# Editing a minibinder against xanthine dehydrogenase

The target was xanthine dehydrogenase from Bacillales, possibly a single domain of it.

Target sequence: MKTAAIYLAAGTSRRMGTDKRSLFLNGVSLGSIALKNTLLSKLDHIFIITRKGDSLHWLSAFFFLDPMVNKWSQVECEQADKGQGHSIQCGLKRALEYEADAVIILLADQPFVTADIINTLIDSYQKEHRYSFIAAENQHLPMPPILFSKQCFPLLHQLKGDQGARYVIRKSNTGKMISFQDPLLFYDVDTVEDYTLLLNKFGE

Starting binder: GLNNLPTFEGERLAELEIFRDALRAQYRKAPPGERAALVETFTEEFYFFADGPSLAELEQVAAEVVAEN

Co-folded model of the target and the binder:
């Protein structure tokens, strides 16, 4: 079984006024922290979805070294700035060319999503292939990381730009939620306030 | 560094293996006269990047890479 990440890194930072992927926590960019955790997982490949022209300046130099550089590919997505649905579809096209049996949706702004969470989804799917999706959940709310099997690929292909992974979950009848109790695991950085709280709690 | 962030044992071991493989690749590419400085710099920079391994663990792995090459 082949699994690939669709690593969403093409979102706008309009609420922050700066590129949130480049913000540092203890000398490491937020986008690098999230990617490191993804690389430590059982995923076979990572498709990093960016806007066209993204230099990847926000990534640590370590990701460009062997053997890590062979575990990921950049996917420049022309309409990525018009919504998450476009980014997901760009990633899905590459995952299909890779012959992935399942994809996991991941966000570059969730620095605390661990390899253990990702592996829990993969292991659950390997045990029970009947699920069209397996989603992480906290306080009854599904959220990335979300595993989609091939059964969901037609729905992913139909996403409009303003739709995301939760839309596919709502349309599917054969999904599973895996509960994780610590809400910190799913903390996402969208605003200056979010980043300030992160620094106060974990900054050096 | 990231060492005050949440982590667990499986990720620490995976980070050590990534470090080993990456250092080995860079060590083999480096001219012999640059290898000692490379090992020191790469180990310190990776320690700053990683959130699981201790510096002592990384230094031990680095010594193993040097000894095998």
């Amino acid at each position: 079984m082949k699994t690939a990440a669709i690593y969403l890194a093409a979102g706008t930072s309009r609420r922050m006024g700066t590129d949130k992927r480049s913000l540092f926590l203890n000398g490491v960019s937020l986008g690098s922290i999230a990617l490191k955790n993804t690389l430590l997982s059982k995923l076979d490949h990572i498709f990093i979805i960016t806007r066209k022209g993204d230099s990847l300046h926000w990534l640590s130099a370590f990701f460009f070294l062997d053997p890590m550089v062979n575990k990921w590919s950049q996917v420049e997505c022309e309409q990525a700035d018009k919504g998450q649905g476009h980014s997901i579809q760009c990633g899905l096209k590459r995952a299909l060319e890779y012959e992935a049996d399942a994809v996991i949706i991941l966000l570059a702004d969730q620095p605390f999503v661990t390899a253990d969470i990702i592996n829990t989804l993969i292991d659950s799917y390997q045990k029970e292939h009947r699920y069209s999706f397996i989603a992480a959940e906290n306080q009854h709310l599904p959220m990335p990381p979300i595993l989609f099997s091939k059964q969901c690929f037609p729905l992913l292909h139909q996403l409009k730009g303003d739709q995301g992974a939760r839309y596919v979950i709502r349309k599917s009848n054969t999904g599973k939620m895996i509960s994780f109790q610590d809400p910190l695991l799913f903390y996402d950085v969208d605003t200056v306030e979010d980043y300030t709280l992160l620094l106060n709690k974990f900054g050096e | 560094g990231l060492n005050n962030l949440p982590t667990f044992e499986g990720e620490r071991l995976a980070e050590l293996e990534i470090f080993r493989d990456a250092l080995r690749a860079q060590y083999r590419k480096a001219p012999p006269g640059e290898r000692a400085a490379l090992v020191e710099t790469f180990t310190e920079e990776f320690y700053f990047f990683a959130d699981g391994p201790s510096l002592a663990e990384l230094e031990q792995v680095a010594a193993e890479v040097v000894a095998e090459n």

Every structure and binding effect described here was computed rather than measured.

## 1. Gln26Tyr

With Gln26Tyr included, the binder was predicted to underperform the starting design. Gln26, on the binder's first helix, had rested against Leu65 in a target loop. The tyrosine variant could not be placed reliably on the target, so there were no new contacts to interpret. The start remained the working design.

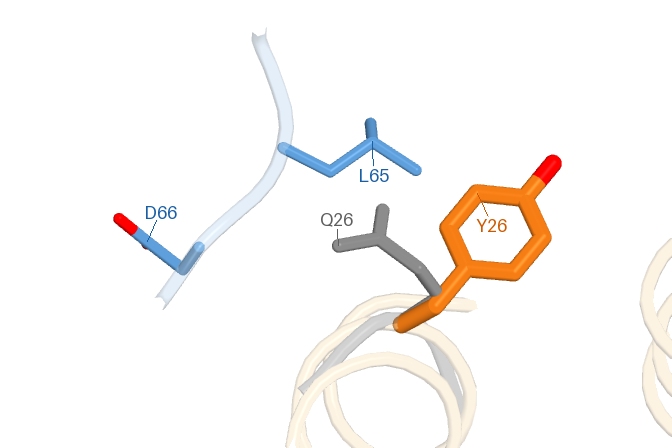
Gln26Tyr laid onto the earlier pose, with the old side chain in gray, the new one in orange, and target Leu65 and Asp66 in blue. Dashes in these pictures mark polar contacts in a single prediction; the text follows the consensus of the predictions, so the two can differ.

## 2. Gln26Trp

Gln26Trp was flagged for a large predicted loss of affinity. Again, glutamine's contact with target Leu65 gave way to an uncertain binding position. Two aromatics had fared poorly here, the larger more so, which suggested little room for a bulky ring. Gln26 stayed.

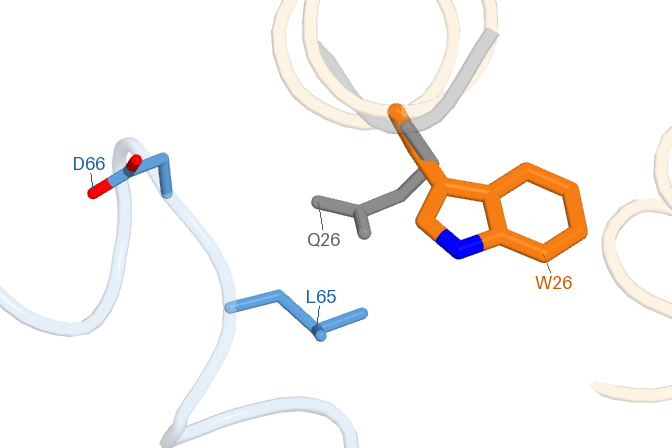
Gln26Trp laid onto the earlier pose, beside target Leu65 and Asp66.

## 3. Ala22Leu

Set against the working design, the Ala22Leu variant was predicted to bind far more tightly. Alanine, on the first helix, had only grazed target Asp66, Pro67 and Met68, whereas leucine settled against Leu65 and Met68. Its longer, nonpolar side chain probably filled space over this hydrophobic patch. Elsewhere, the backbone of binder Phe49 gained a hydrogen bond to target Lys36. The edit was kept.

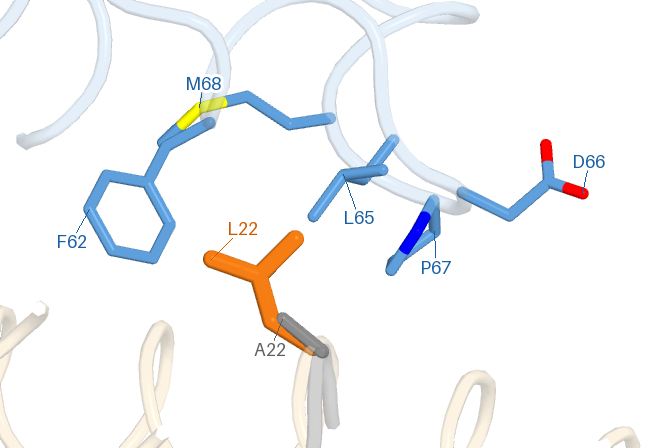
Ala22Leu with target Phe62, Leu65, Asp66, Pro67 and Met68.

## 4. Leu5Trp

Modelling Leu5Trp suggested essentially unchanged binding. In the binder's opening loop, leucine had touched target Leu25, Phe112 and Phe202. Tryptophan held on to both phenylalanines and traded Leu25 for Leu184, apparently an even exchange of hydrophobic surface. The working design kept Leu5.

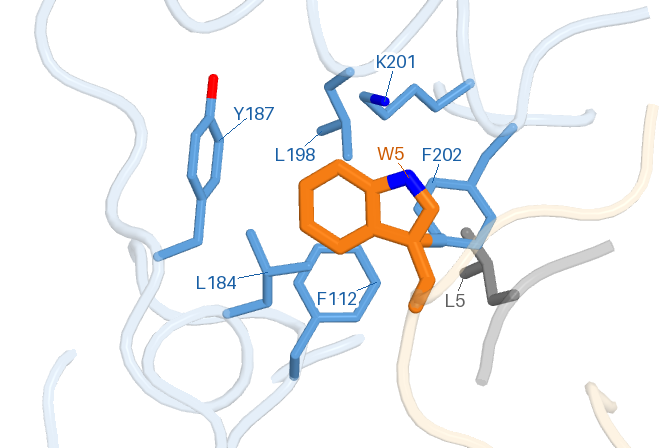
Leu5Trp, with the old binder laid onto the new pose, near target Phe112, Leu184 and Phe202.

## 5. Phe49Tyr

Once Phe49Tyr was introduced, the predicted interaction weakened sharply. Phe49, on the binder's second helix, had nestled among target Lys36, Ser60, Phe62 and Phe63, but the variant gave no trustworthy complex. Tyrosine adds only a hydroxyl, so the site may have been too snug for it or offered it no hydrogen-bond partner. The edit was dropped.

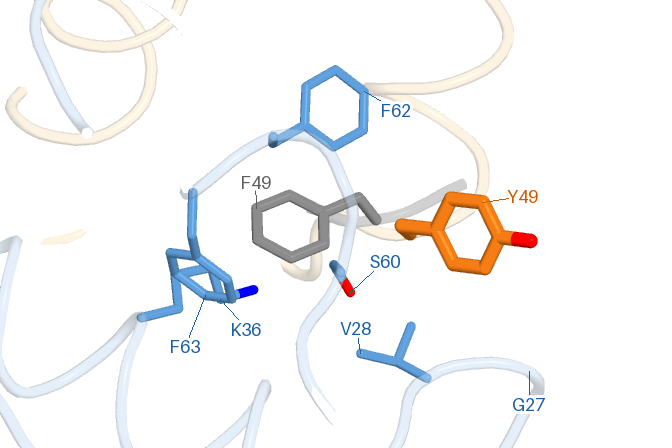
Phe49Tyr laid onto the earlier pose, among target Lys36, Ser60, Phe62 and Phe63.

## 6. Leu5Arg/Glu45Lys

Carrying Leu5Arg/Glu45Lys, the binder was expected to track the working design closely. In the opening loop, arginine retained target Phe112, lost Leu25 and Phe202, and brought its positive charge near that of Lys36. On the second helix, lysine lay against target Phe62 as glutamate had. The edits may each have mattered little or may have offset one another. Neither was carried forward.

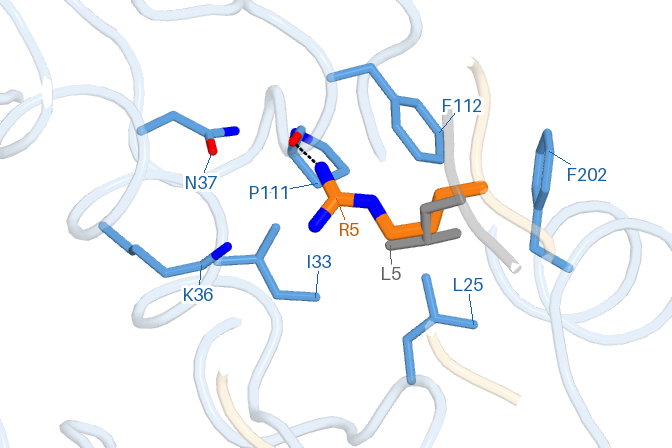
Leu5Arg with target Leu25, Lys36, Phe112 and Phe202.

## 7. Phe42Met/Phe48Ile

Phe42Met/Phe48Ile registered as a predicted gain in affinity. Both positions lay on the second helix. Phe42 had leaned on target Phe62 and Leu65, which methionine hardly reached. Phe48 had only brushed target Val28 in the working design, while isoleucine sat against Gly27.

Binder Gln26 also gained a hydrogen bond to the backbone of target Asp66, and binder Phe49 reached target Met68. Smaller side chains may have let the helices seat better, though neither edit could be credited alone. Both joined the working design.

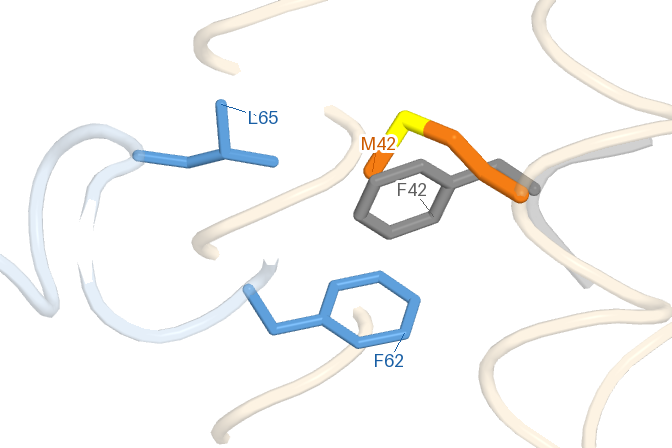
Phe42Met beside target Phe62 and Leu65.

## 8. Glu15Phe

Compared with the working design, the Glu15Phe variant was predicted to bind more weakly. Glu15, on the first helix, had formed a salt bridge with target Lys36 and touched Leu40. Phenylalanine lay against both residues but could not pair with lysine's charge, and that likely cost more than the ring returned. Glu15 stayed.

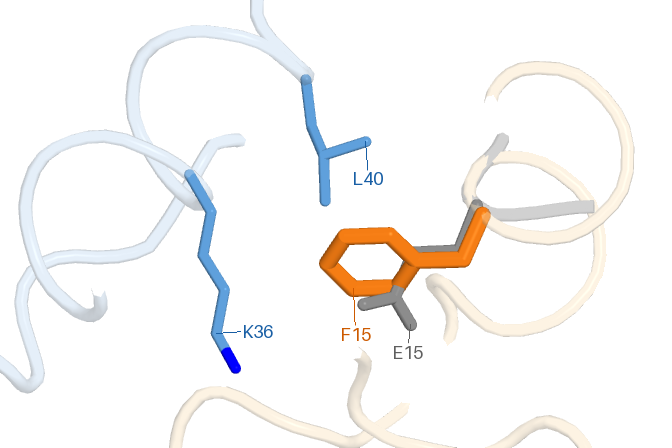
Glu15Phe with target Lys36 and Leu40.

## 9. Leu22Tyr

The calculation for Leu22Tyr pointed to much poorer binding. In the working design, this first-helix leucine contacted target Leu65, Pro67 and Met68. Tyrosine kept Leu65 and Pro67 and reached Phe62, but lost Met68. With alanine apparently too small and tyrosine perhaps too bulky or polar, the patch seemed to suit a medium aliphatic side chain. Leucine was retained.

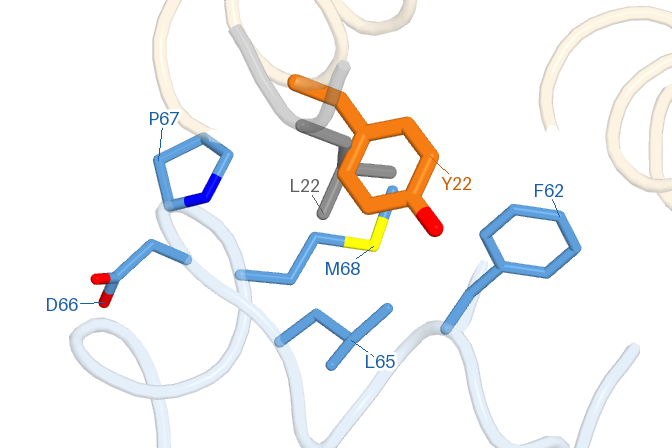
Leu22Tyr among target Phe62, Leu65, Asp66, Pro67 and Met68.

## 10. Phe8Asp/Ala25Tyr

When Phe8Asp/Ala25Tyr went in, the modelled interaction weakened. In the opening loop, Phe8 had rested on target Asp116, and aspartate now put two negative charges close together. On the first helix, tyrosine touched target Asp66 as alanine had, but binder Lys29 lost its salt bridge to that residue. Repulsion, the missing bridge or both could have been responsible. The pair was set aside.

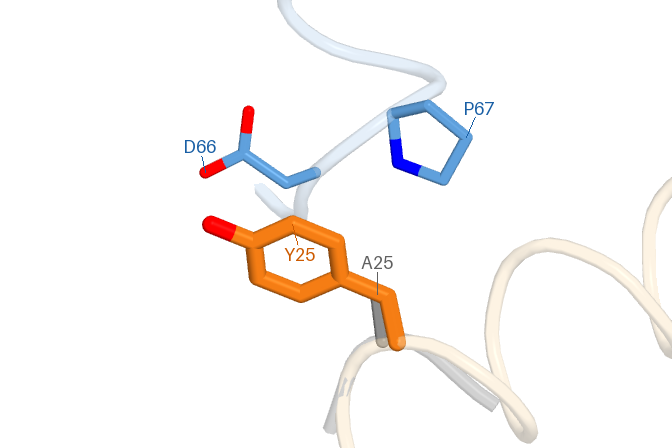
Ala25Tyr beside target Asp66 and Pro67.

## 11. Ala50Trp

As long as it carried Ala50Trp, the binder was predicted to fall far short of the working design. Ala50, in the loop after the second helix, had scarcely met target Lys36. Tryptophan contacted target Lys36, Leu40 and Met68, but binder Ile18 and Phe49 both lost Met68, and binder Ile48 left target Gly27. The big ring seemed to make its contacts by displacing its neighbors. Ala50 stayed.

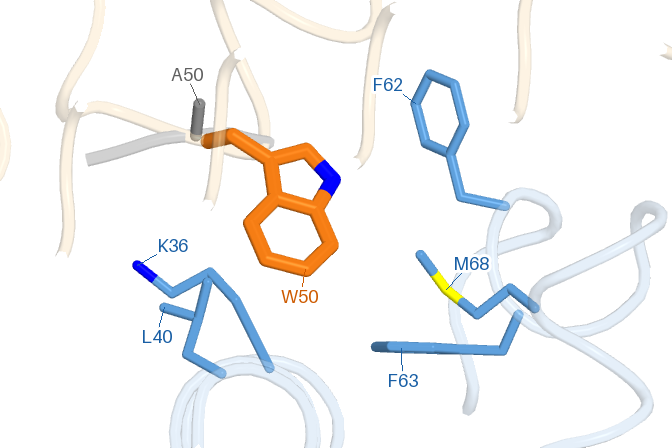
Ala50Trp with target Lys36, Leu40, Phe62, Phe63 and Met68.

## 12. Asp51Ser

Asp51Ser was flagged for a predicted rise in affinity. Asp51, in the same binder loop, had formed a salt bridge with target Lys36 in the starting design but by now made only glancing contact. Serine formed a hydrogen bond to that lysine, suggesting that a well-placed hydroxyl was worth more than a poorly placed charge.

Hydrogen bonds also appeared from binder Gly1 to target Glu204 and from binder Asn4 to target Phe202, while binder Glu11 let go of target Ala115, so the effect may not have been purely local. The edit was kept.

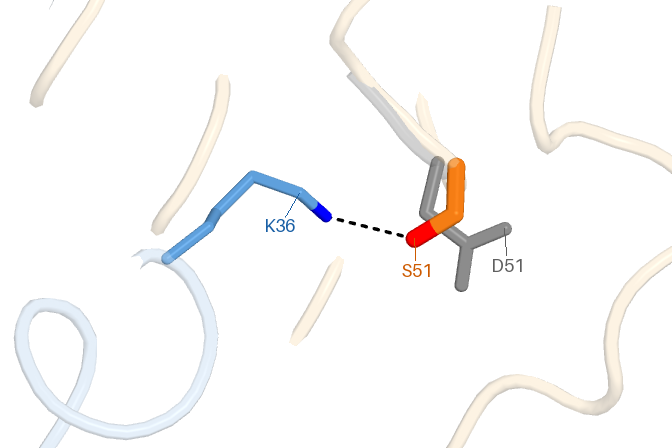
Asp51Ser beside target Lys36.

## 13. Phe46Arg

Next to the working design, the Phe46Arg variant was computed to bind far more weakly. Phe46, on the second helix, had pressed against target Phe62, which arginine only skimmed. A flexible, charged side chain was probably a poor substitute for a ring on this nonpolar surface. Binder Gly1 also lost its hydrogen bonds to target Asn26 and Glu204. The edit was dropped.

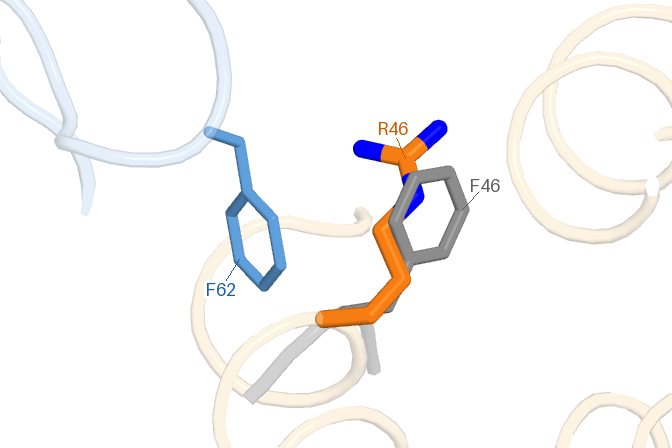
Phe46Arg beside target Phe62.

## 14. Ala50Glu

Modelling Ala50Glu suggested poorer binding. Like alanine, glutamate at this loop position hardly touched target Lys36, and no salt bridge formed despite the opposite charges. The contacts did not explain the loss. The working design kept its alanine.

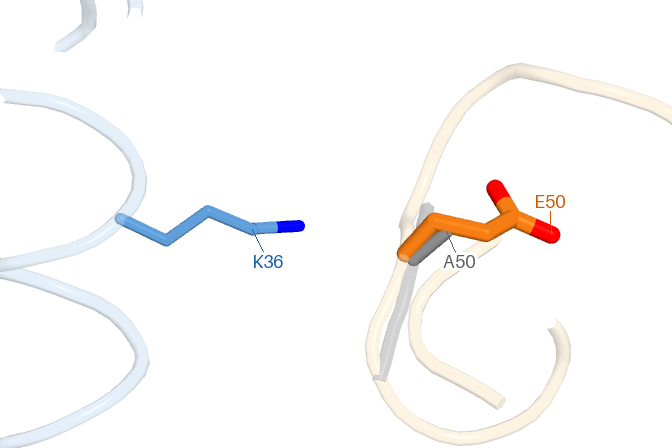
Ala50Glu near target Lys36.

## 15. Phe46Ile

Once Phe46Ile was introduced, the predicted interaction weakened. Isoleucine preserved this second-helix position's contact with target Phe62, but binder Ile48 lost target Gly27, and binder Phe49 exchanged target Met68 for Val28. Staying hydrophobic seemed less costly than switching to arginine, though a branched side chain apparently could not match the fit of a flat ring. Phe46 stayed.

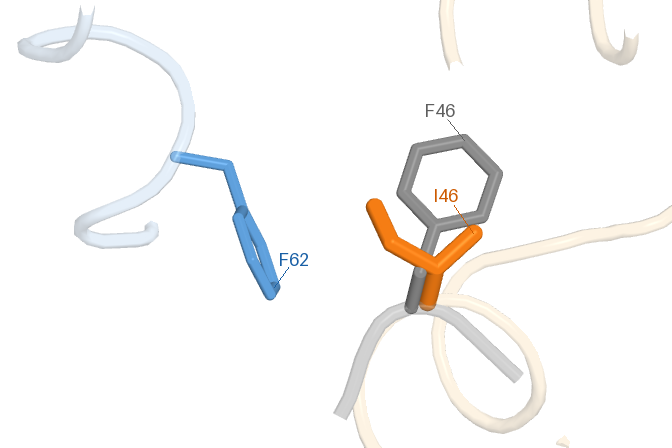
Phe46Ile beside target Phe62.

## The resulting design

The best design overall carried Ala22Leu/Phe42Met/Phe48Ile/Asp51Ser. It was predicted to bind far better than the start, and its interface was modelled with confidence.

Final binder: GLNNLPTFEGERLAELEIFRDLLRAQYRKAPPGERAALVETMTEEFYIFASGPSLAELEQVAAEVVAEN

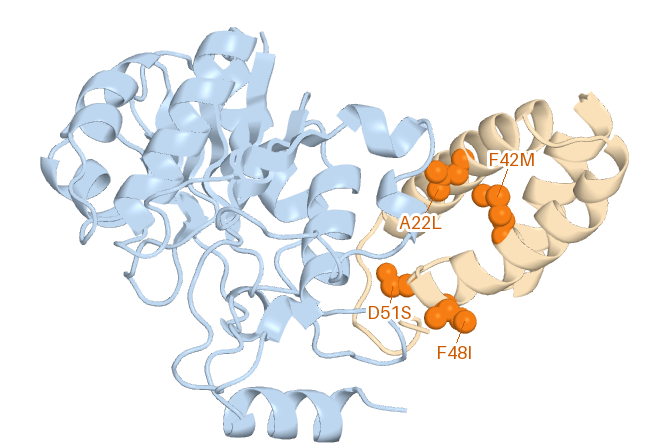
The whole final complex, with the target in pale blue, the binder in pale orange, and side chains that differ from the start as orange spheres.

## What this target wants from a binder

The predictions favored closely fitted hydrophobic side chains over target Phe62, Phe63, Leu65, Pro67 and Met68. On the binder, that meant leucine at position 22 and phenylalanine at 46 and 49, each of which outranked every alternative tried. Met42 and Ile48 were favored as a pair.

Around target Lys36, the models preferred polar partners that reached it: binder Glu15 for a salt bridge and Ser51 for a hydrogen bond. Binder Lys29 paired with target Asp66, though it was never edited. Binder position 5 looked tolerant, as did 45 in its one combined test.

The predictions argued against aromatics at binder positions 15, 22 and 26, an added hydroxyl at 49, arginine or isoleucine at 46, and tryptophan or glutamate in place of the small Ala50. An acid facing target Asp116 was also suspect, although it was only tested alongside Ala25Tyr. Extra bulk was favored where it seemed to fill a gap, and disfavored where it came at the expense of neighboring contacts.